Designing an antibody Fv against a TerB family tellurite resistance protein

The binder covers a surface of loops and adjoining helices on a TerB family tellurite resistance protein from Bacteroidales. The binder is an antibody Fv, and its heavy chain (HC) and light chain (LC) both touch this surface.

Target sequence: MKVNFDKTFKDCFGNEVVNDKTGKATNIAESLCMVIFNLNSMGGVPLPPDKKYALHKICQKIACSPGEVELTTEEGTLLKEIAAEAYSCGAYGQVADIIENNV

Starting design: VH: EVQLVESGGGLVQPGRSLRLSCTASGFTFSDDYMSWVRQAPGKGLEWVAEIRNEAYGYHTEYAESVKGRFTISRDDSKSIVYLQMNSLRTEDTALYYCTRRVETHLPDTGLKAYYMDVWGKGTTVTVSS VL: DIQMTQSPSSVSASVGDRVTITCRASQSISFKLNWYQQKPGKAPKLLIYAADYLESGVPSRFSGSGSGTDFTLTISSLQPEDFASYFCQQDDIYPHTFGGGTKVEME

The predicted pose of the binder on its target:
């Protein structure tokens, strides 16, 4: 399934969320890549090596072509699990909608 | 008003058991993670244990120094968290704080973070021959 | 377990001084670092979460910085009420370990 992460996070009123440190809108693909790249744990427990490697491969796909990412069902499930861990409700929902809905 | 009140501390001999209680009020206790942190006299803070909420299956974690001897539990109907302390040692002597670990939203990144926002006054456990 | 090395262990300072406290993690914890203040006989109080976010009601003279392994708490102009102990805590991997603390005391 092809999905597009080359979008910006919106707030609950539909306005762009701006990163205070960069002054730029927060890009979902960039945020996902940063989350995956820096991820050490899930649920406070160290990630096992095989899960780290699977996430590395997903990160490479997103970084290479963020507007047209090809995900397997297993990759989409894993990415939603990571997003649920890392993001608050509104940001998670936007990520999950992209993965599940493709619209 | 949000409040945590610890009880059950005291003077006990090594090898004995003690049960601490922490009564919560002023918030929806069942949604939050609860932790115990201790501080030996004149020393720093030491994380002891945590219990998550029902949505996470009441998952528990322990510091290595207490694993196998201490058990954290909670009763959401009474808004109480417990710390059962077995096989107490002199190095367990400390002021034991109950604290709430909460999730917050980082609005500029969409990420979430956690911290201990509410602390009780603590209850003193002294383990001495 | 992640070791949190906090320095200095104590600092003598005067009102108006700039105070800098450092905290180093034994491995990356990304931004998952909290700072607490503890006054004698009192429970700790949250100051900074997620490395550089001020808790509500905390004076703007407090600031945090850093990511990965190296973190700093700064008090830009020390006030009489800031003489206290300060602790960092990582919130990435259980157990959520604290630094050894820094006591800020009057010169």
């Amino acid at each position: 399934m092809k999905v597009n992460f080359d979008k910006t996070f919106k707030d609950c009123f539909g306005n762009e969320v701006v990163n205070d440190k960069t002054g730029k809108a927060t890009n979902i693909a960039e945020s996902l890549c940063m989350v995956i790249f820096n991820l050490n744990s899930m649920g406070g427990v160290p990630l096992p090596p095989d899960k780290k490697y699977a996430l590395h491969k997903i990160c490479q796909k997103i970084a290479c072509s963020p507007g047209e990412v090809e995900l397997t069902t297993e990759e989409g499930t894993l990415l939603k699990e990571i997003a649920a861990e890392a993001y608050s409700c509104g940001a998670y929902g936007q990520v999950a909608d992209i993965i599940e809905n493709n619209v | 008003e949000v409040q945590l009140v610890e009880s059950g501390g005291g003077l006990v001999q090594p090898g004995r058991s003690l049960r601490l209680s922490c009564t919560a009020s002023g918030f929806t206790f069942s949604d939050d993670y609860m932790s115990w942190v201790r501080q030996a006299p004149g020393k720093g803070l030491e994380w002891v244990a945590e219990i998550r909420n029902e949505a996470y299956g009441y998952h528990t974690e322990y510091a290595e120094s207490v694993k196998g001897r201490f058990t954290i539990s909670r009763d959401d109907s009474k808004s109480i968290v417990y710390l059962q302390m077995n096989s107490l040692r002199t190095e367990d002597t400390a002021l034991y704080y109950c604290t709430r670990r909460v999730e917050t939203h980082l609005p500029d990144t969409g990420l979430k973070a956690y911290y201990m926002d509410v602390w009780g006054k603590g209850t003193t456990v002294t383990v001495s021959s | 377990d992640i070791q949190m090395t906090q320095s200095p262990s104590s600092v003598s300072a005067s009102v108006g001084d700039r105070v800098t406290i450092t905290c180093r993690a034994s491995q990356s914890i990304s931004f998952k670092l909290n700072w607490y203040q503890q006054k004698p006989g009192k429970a700790p109080k949250l100051l900074i979460y997620a490395a550089d976010y001020l808790e509500s009601g905390v004076p703007s003279r407090f600031s945090g910085s850093g990511s990965g392994t190296d973190f700093t708490l700064t008090i830009s102009s020390l006030q009489p009420e800031d003489f206290a102990s300060y602790f960092c805590q990582q919130d990435d991997i259980y157990p959520h370990t604290f630094g050894g603390g820094t006591k800020v005391e009057m010169e």

Binder residues are marked HC or LC, and numbering runs sequentially along each chain. All structures and changes in binding here come from a computer's assessment of predicted interfaces, and none is measured. Each variant is compared with the parent sequence, the best design up to that point.

1. What does HC T109→I do, where the CDR-H3 threonine only grazes target F9, N19, T26, S31 and Y87? Prediction: The substitution is expected to be harmless but brings no gain, so the parent sequence stays. Isoleucine brushes target N19, T26 and Y87, probably too lightly for the change in polarity to matter.

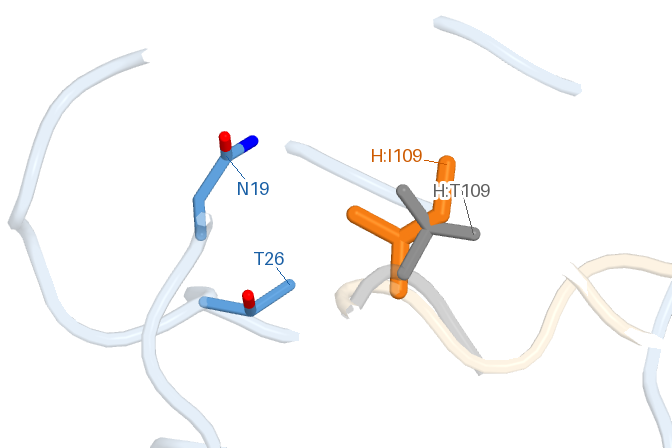
HC T109→I is shown by target N19 and T26, with the old side chain gray, the new one orange and target residues blue. Each close-up shows one of several predicted models, with close polar atoms joined by dashes; only those that persist from model to model count as bonds in the text.

2. How does HC G110→A + HC K112→S + LC S28→R fare? The glycine and serine backbones hydrogen-bond to target S88 and N40 respectively, while the lysine bonds to the backbone of target A84 and A86 and lies along E85 to S88. Prediction: The variant is far inferior by the score, with no reliable binding arrangement. Crowding at the glycine or loss of lysine packing could be responsible, but the effects cannot be separated.

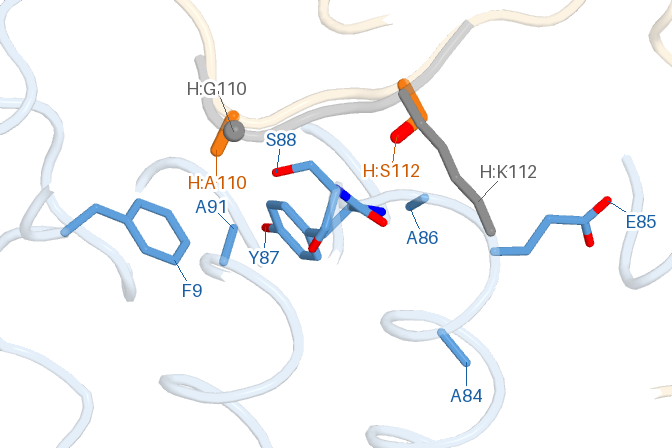
HC G110→A + HC K112→S are shown with target F9, A84 to S88 and A91.

3. What follows from HC D108→F + LC S28→G + LC D92→T? HC D108 rests against the like-charged target D20 and bonds through its backbone to target T26; the LC serine and aspartate bond to target N40 and S41 respectively. Prediction: Computed affinity is far lower, and the Fv cannot be placed with confidence. Any relief of charge repulsion seems outweighed, perhaps by added bulk or lost hydrogen bonding.

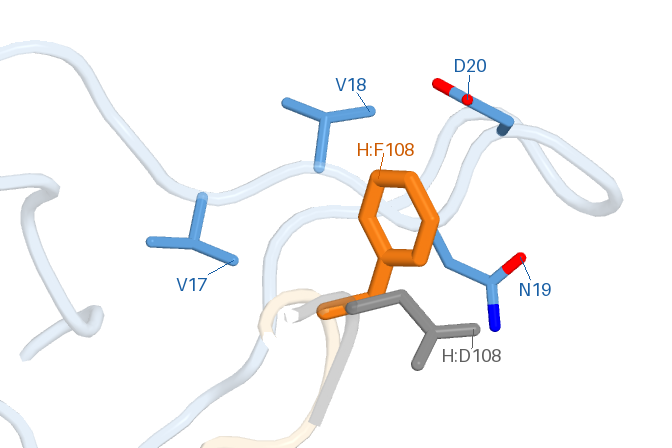
HC D108→F is shown beside target V17, V18, N19 and D20.

4. What happens with HC K112→Y alone, replacing the lysine that runs along target A84 to S88? Prediction: The substitution is predicted to be very harmful, leaving no dependable model of the complex. A broad, rigid ring probably cannot follow the lysine's path along the end of this target helix.

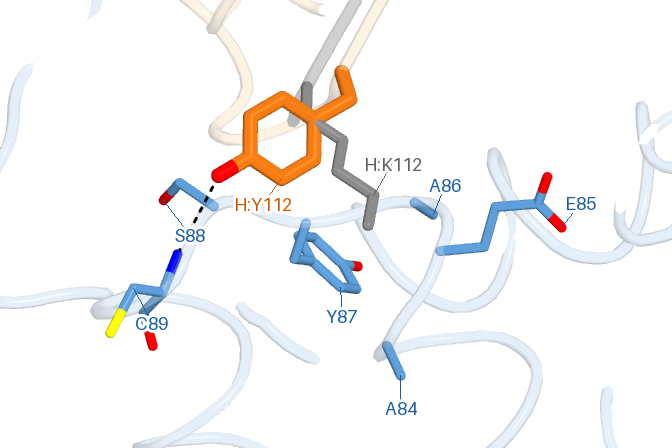
HC K112→Y is shown with target A84 to C89.

5. How does HC R52→S + HC P107→Y + LC I93→H compare? The arginine bonds to the backbone of target G43, the proline skims target V17, and the isoleucine sits against target S41 and P46. Prediction: The variant is far inferior by the score, and its placement is uncertain. Serine may lack the arginine's reach, and histidine may suit target P46 less than a nonpolar side chain does, though neither is tested alone.

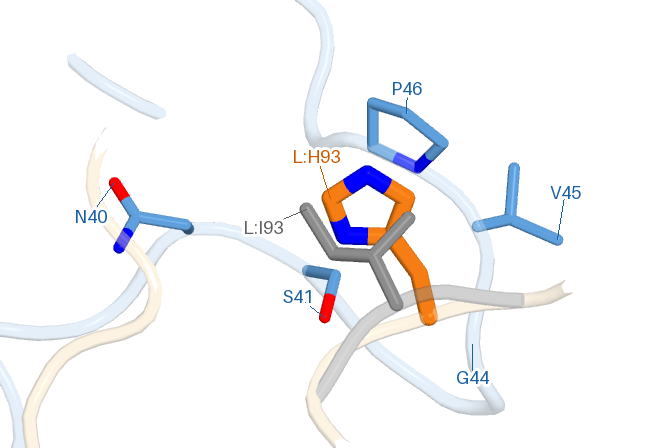
LC I93→H is shown with target N40, S41, G44, V45 and P46.

6. What is the effect of HC H105→S, where the CDR-H3 histidine hydrogen-bonds to target S88? Prediction: Modelled affinity is higher, and the variant becomes the parent sequence. Serine also bonds to target S88, which suggests that a small side chain fits here more comfortably than a ring.

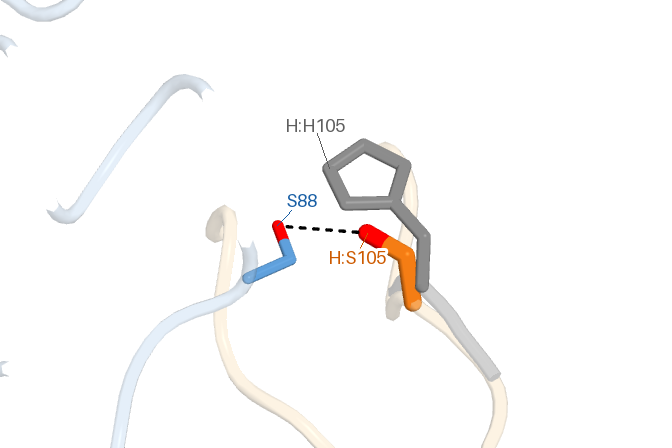
HC H105→S is shown next to target S88.

7. What comes of HC S105→H + HC T109→I + LC E55→Q? The serine bonds to target S88, the threonine lightly touches target F9, N19 and Y87, and the glutamate has no lasting contact. Prediction: The combination is predicted to be harmful. Histidine presses on target S88 without the hydrogen bond, isoleucine stays peripheral, glutamine stays out of contact, and HC K112 loses its packing against target A86. Histidine is the likeliest cause, since it undoes variant 6.

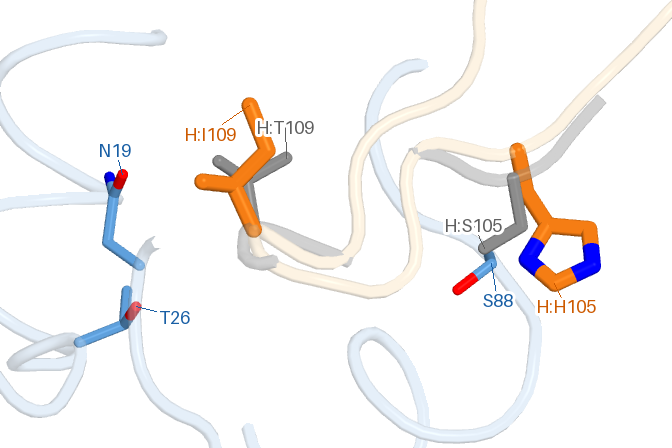
HC S105→H + HC T109→I are shown with target N19, T26 and S88.

8. Where does HC S105→T + HC L111→F + LC S28→P stand? The HC serine bonds to target S88, the leucine lies against target A86 and Y87, and the LC serine's backbone bonds to target N40. Prediction: It is about level by the score and is not carried forward. Threonine bonds to and rests on target S88, phenylalanine trades target A86 for V35 while keeping Y87, and proline retains the backbone bond. The preserved interactions may explain the tie.

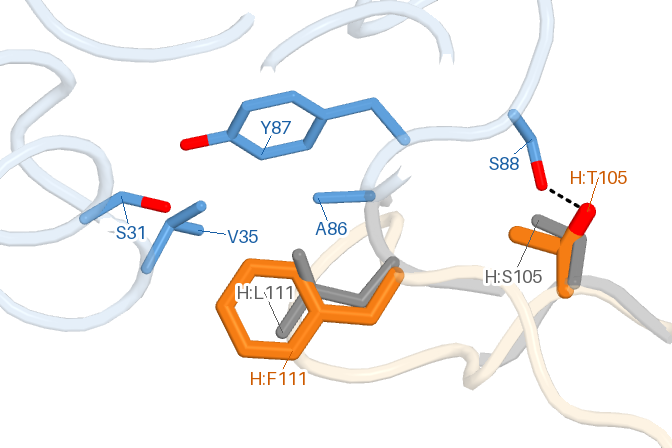
HC S105→T + HC L111→F are shown with target S31, V35, A86, Y87 and S88.

9. What does HC K112→R do, given that the lysine bonds to the backbone of target A84 and A86 and lies against A86 to S88? Prediction: Computed affinity is lower. Arginine keeps these contacts and adds a bond to the backbone of target E85, so the contacts do not explain the loss. Its broader tip may fit less easily.

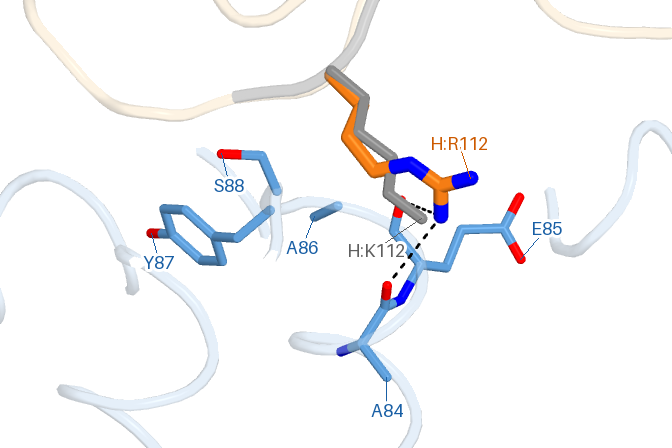
HC K112→R is shown along target A84 to S88.

10. How does HC K112→N fare against the same stretch of the target? Prediction: It is inferior by the score. Asparagine bonds to the backbone of target E85 through S88 but no longer to A84. LC D92 shifts its side-chain bond from target S41 to N40, and HC R52 and LC I93 gain packing, while HC S105 loses its bond to target S88 and HC L111 its packing against A86. The shorter, neutral residue appears to shift the interface into a poorer fit.

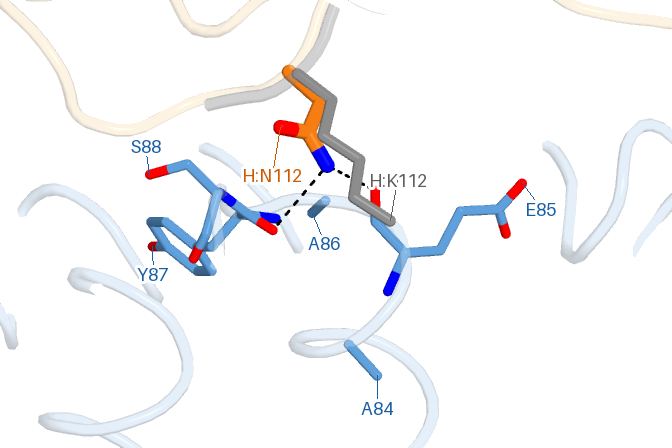
HC K112→N is shown along target A84 to S88.

11. What results from HC P107→L + HC L111→W + LC D92→S? The proline grazes target V17, the leucine rests on target A86 and Y87, and the aspartate bonds to target S41 through side chain and backbone. Prediction: The set is predicted to be very harmful, and no trustworthy complex emerges. Tryptophan may be too large, or serine a poor substitute for the carboxylate, but the cause is unresolved.

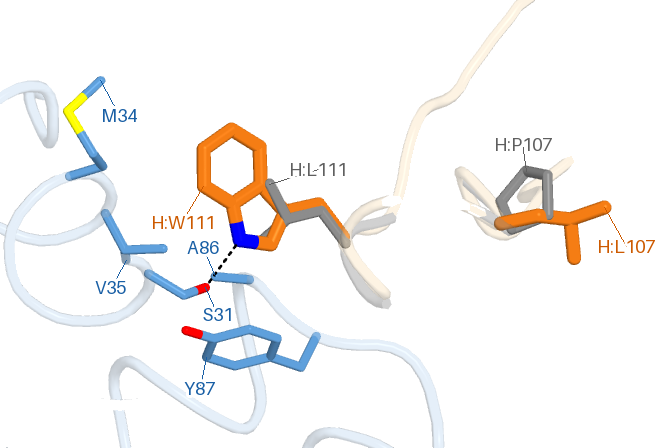
HC P107→L + HC L111→W are shown with target S31, M34, V35, A86 and Y87.

12. What happens with HC Y115→K, at a CDR-H3 position with no persistent target contact? Prediction: The variant is superior by the score and becomes the parent sequence. The lysine also stays off the target. HC R52 gains packing against target G43, while HC S105 loses its bond to target S88 and HC K112 its packing against A86. These shifts do not clearly explain the gain, which may reflect loop shape or overall charge.

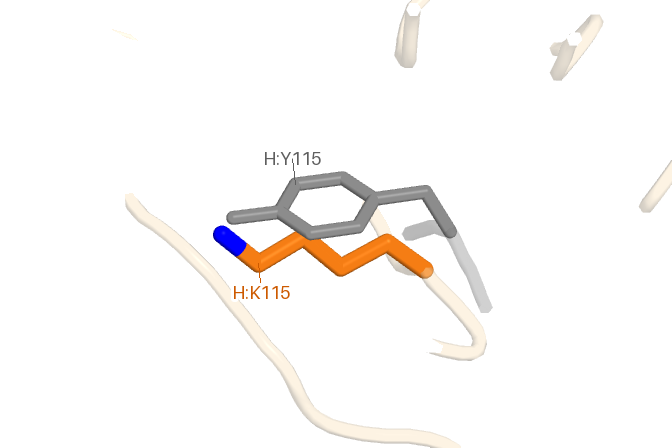
HC Y115→K is shown with no target residue near enough to draw.

13. How does HC D108→I + LC D52→I + LC D92→Y compare? HC D108 lies against target N19 and near D20, LC D52 forms a salt bridge with target K21, and LC D92 bonds to target S41. Prediction: Modelled affinity is far lower, with no settled placement of the Fv. Greasier side chains probably suit these polar loops poorly, and isoleucine cannot form the salt bridge, but each substitution's share is unknown.

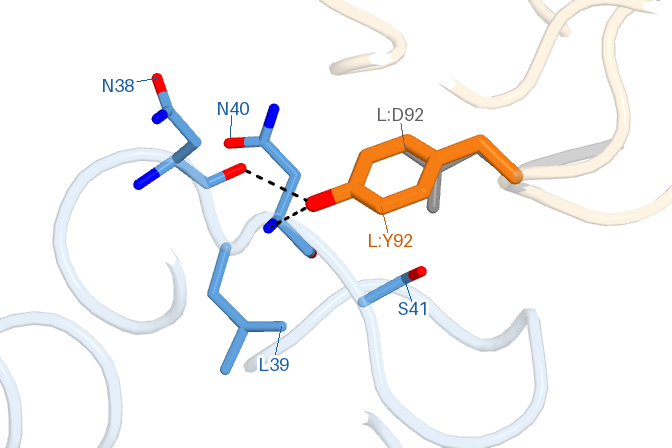
LC D92→Y is shown with target N38, L39, N40 and S41.

14. What does HC S105→H do alone, now that the serine only brushes target S88? Prediction: The substitution is predicted to be harmful. Histidine both bonds to and presses against target S88, so the contacts do not account for the result. Together with variant 6, this suggests that small size matters more here than the hydrogen bond.

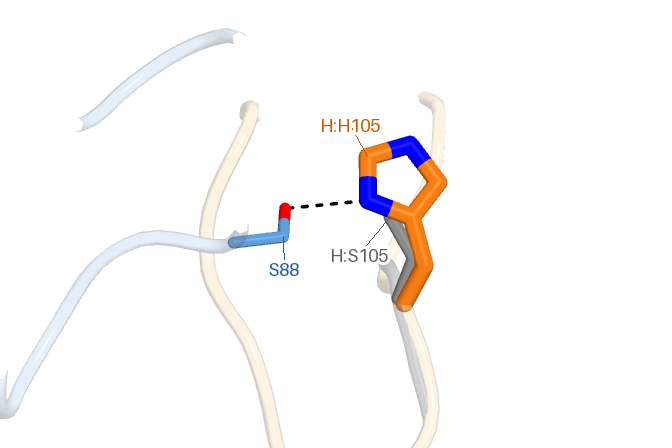
HC S105→H is shown next to target S88.

15. What follows from HC K112→D + LC D92→G + LC Y94→W? The lysine spans target A84 to S88, the aspartate bonds to target S41, and the tyrosine rests on target G44 with a bond between their backbones. Prediction: The variant is far inferior by the score and gives no reliable complex. A negative charge near target E85 is plausibly unfavorable, although either CDR-L3 substitution could contribute.

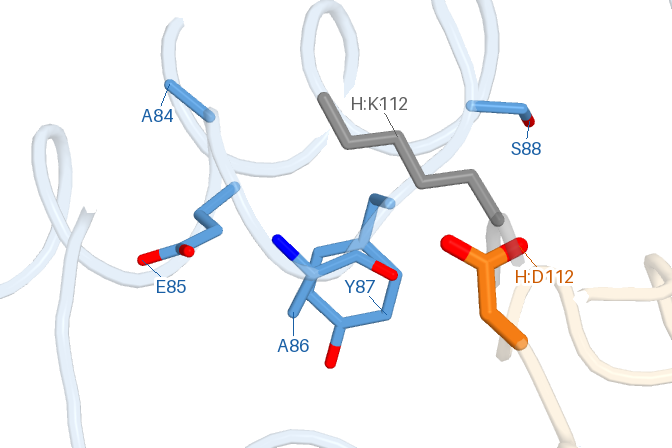
HC K112→D is shown along target A84 to S88.

16. What is the effect of HC Y56→K, where the CDR-H2 tyrosine makes no consistent target contact? Prediction: Computed affinity is about unchanged, and the parent sequence stays. HC K112 loses its packing against target S88, but the new lysine remains off the target, which probably explains the tolerance.

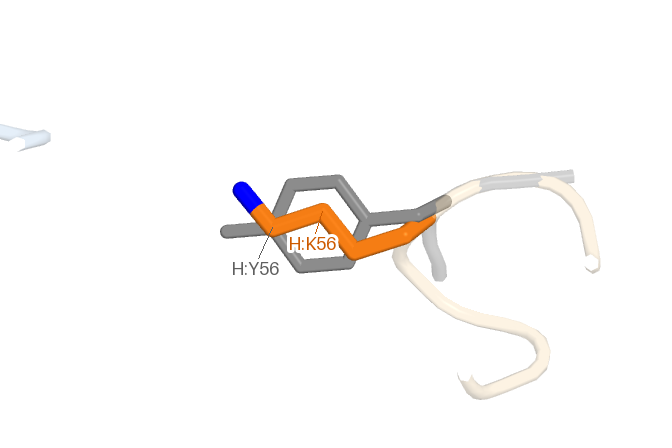
HC Y56→K is shown with no target residue within drawing range.

17. Where does HC V102→A + LC I29→V + LC H96→F stand? Of these residues, only the CDR-L1 isoleucine reaches the target, grazing N40. Prediction: The combination is predicted to be helpful and becomes the parent sequence. Valine still grazes target N40, and the others make no lasting contact, so the contacts offer no explanation. Better packing within the antibody loops is possible, but no single substitution can be credited.

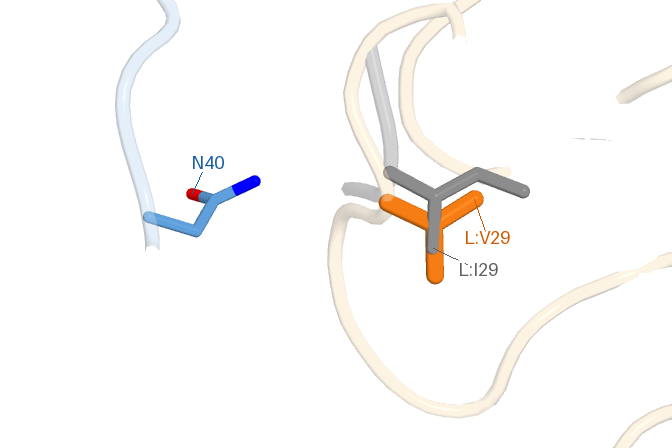
LC I29→V is shown near target N40.

18. What comes of LC Y94→G, where the tyrosine lies on target G44 and shares a backbone hydrogen bond with it? Prediction: Modelled affinity is far lower. Glycine loses hold of the target, HC D108 loses its bond to target T26, and LC D92 its side-chain bond to S41. New packing by LC S30 and LC I93 against target N38 and N40 does not compensate. The tyrosine probably both covers target G44 and steadies CDR-L3 for backbone pairing.

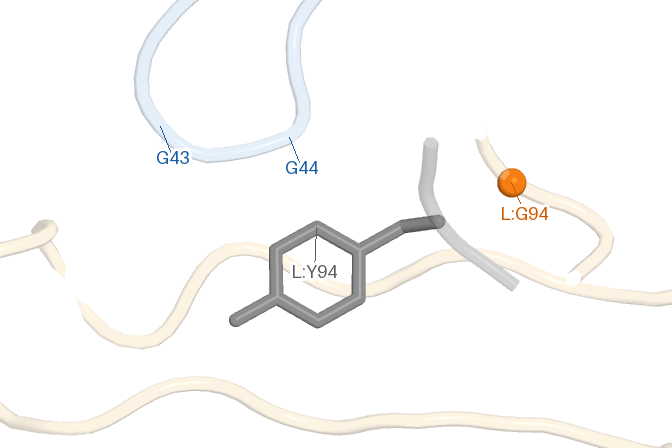
LC Y94→G is shown beside target G43 and G44.

The best design overall is variant 17, which carries HC V102→A + HC H105→S + HC Y115→K + LC I29→V + LC H96→F. Its predicted affinity is far higher than that of the starting design, and its interface is modelled with confidence.

Final design: VH: EVQLVESGGGLVQPGRSLRLSCTASGFTFSDDYMSWVRQAPGKGLEWVAEIRNEAYGYHTEYAESVKGRFTISRDDSKSIVYLQMNSLRTEDTALYYCTRRAETSLPDTGLKAYKMDVWGKGTTVTVSS VL: DIQMTQSPSSVSASVGDRVTITCRASQSVSFKLNWYQQKPGKAPKLLIYAADYLESGVPSRFSGSGSGTDFTLTISSLQPEDFASYFCQQDDIYPFTFGGGTKVEME

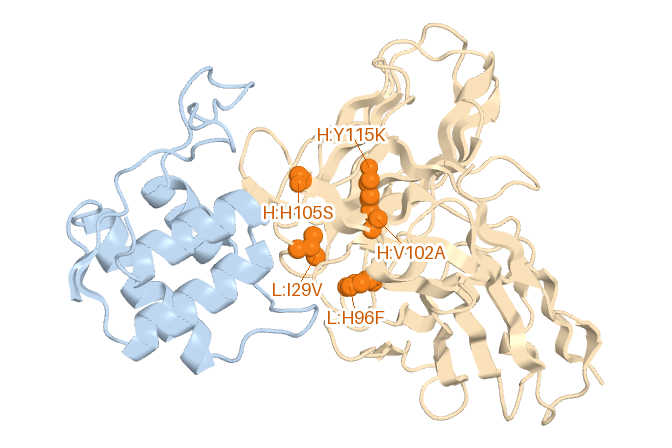
The final complex is shown with the target pale blue, the binder pale orange and side chains that differ from the start as orange spheres.

The predictions favor a binder whose CDR-H3 follows target A84 to S88, with glycine at HC 110 for backbone bonding, a hydrophobic residue such as leucine at HC 111, and lysine at HC 112. Nearby, HC 105 does better as a small serine than as histidine.

Along target N40 to P46, they favor keeping LC D92 for hydrogen bonding, nonpolar LC I93 against S41 and P46, aromatic LC Y94 over G44, and the long HC R52 reaching G43. LC S28 contributes through its backbone. Elsewhere, acidic LC D52 pairs with target K21, and HC D108 meets target N19, D20 and T26. Of these positions only LC 94 is tested alone, so the other preferences are less certain.

The predictions argue against replacing HC K112, even with arginine, against glycine at LC 94, and against exchanging several interface aspartates for hydrophobic residues at once. They favor preserving the main contacts and adjusting residues beside or behind them, since an added hydrogen bond does not by itself raise predicted affinity.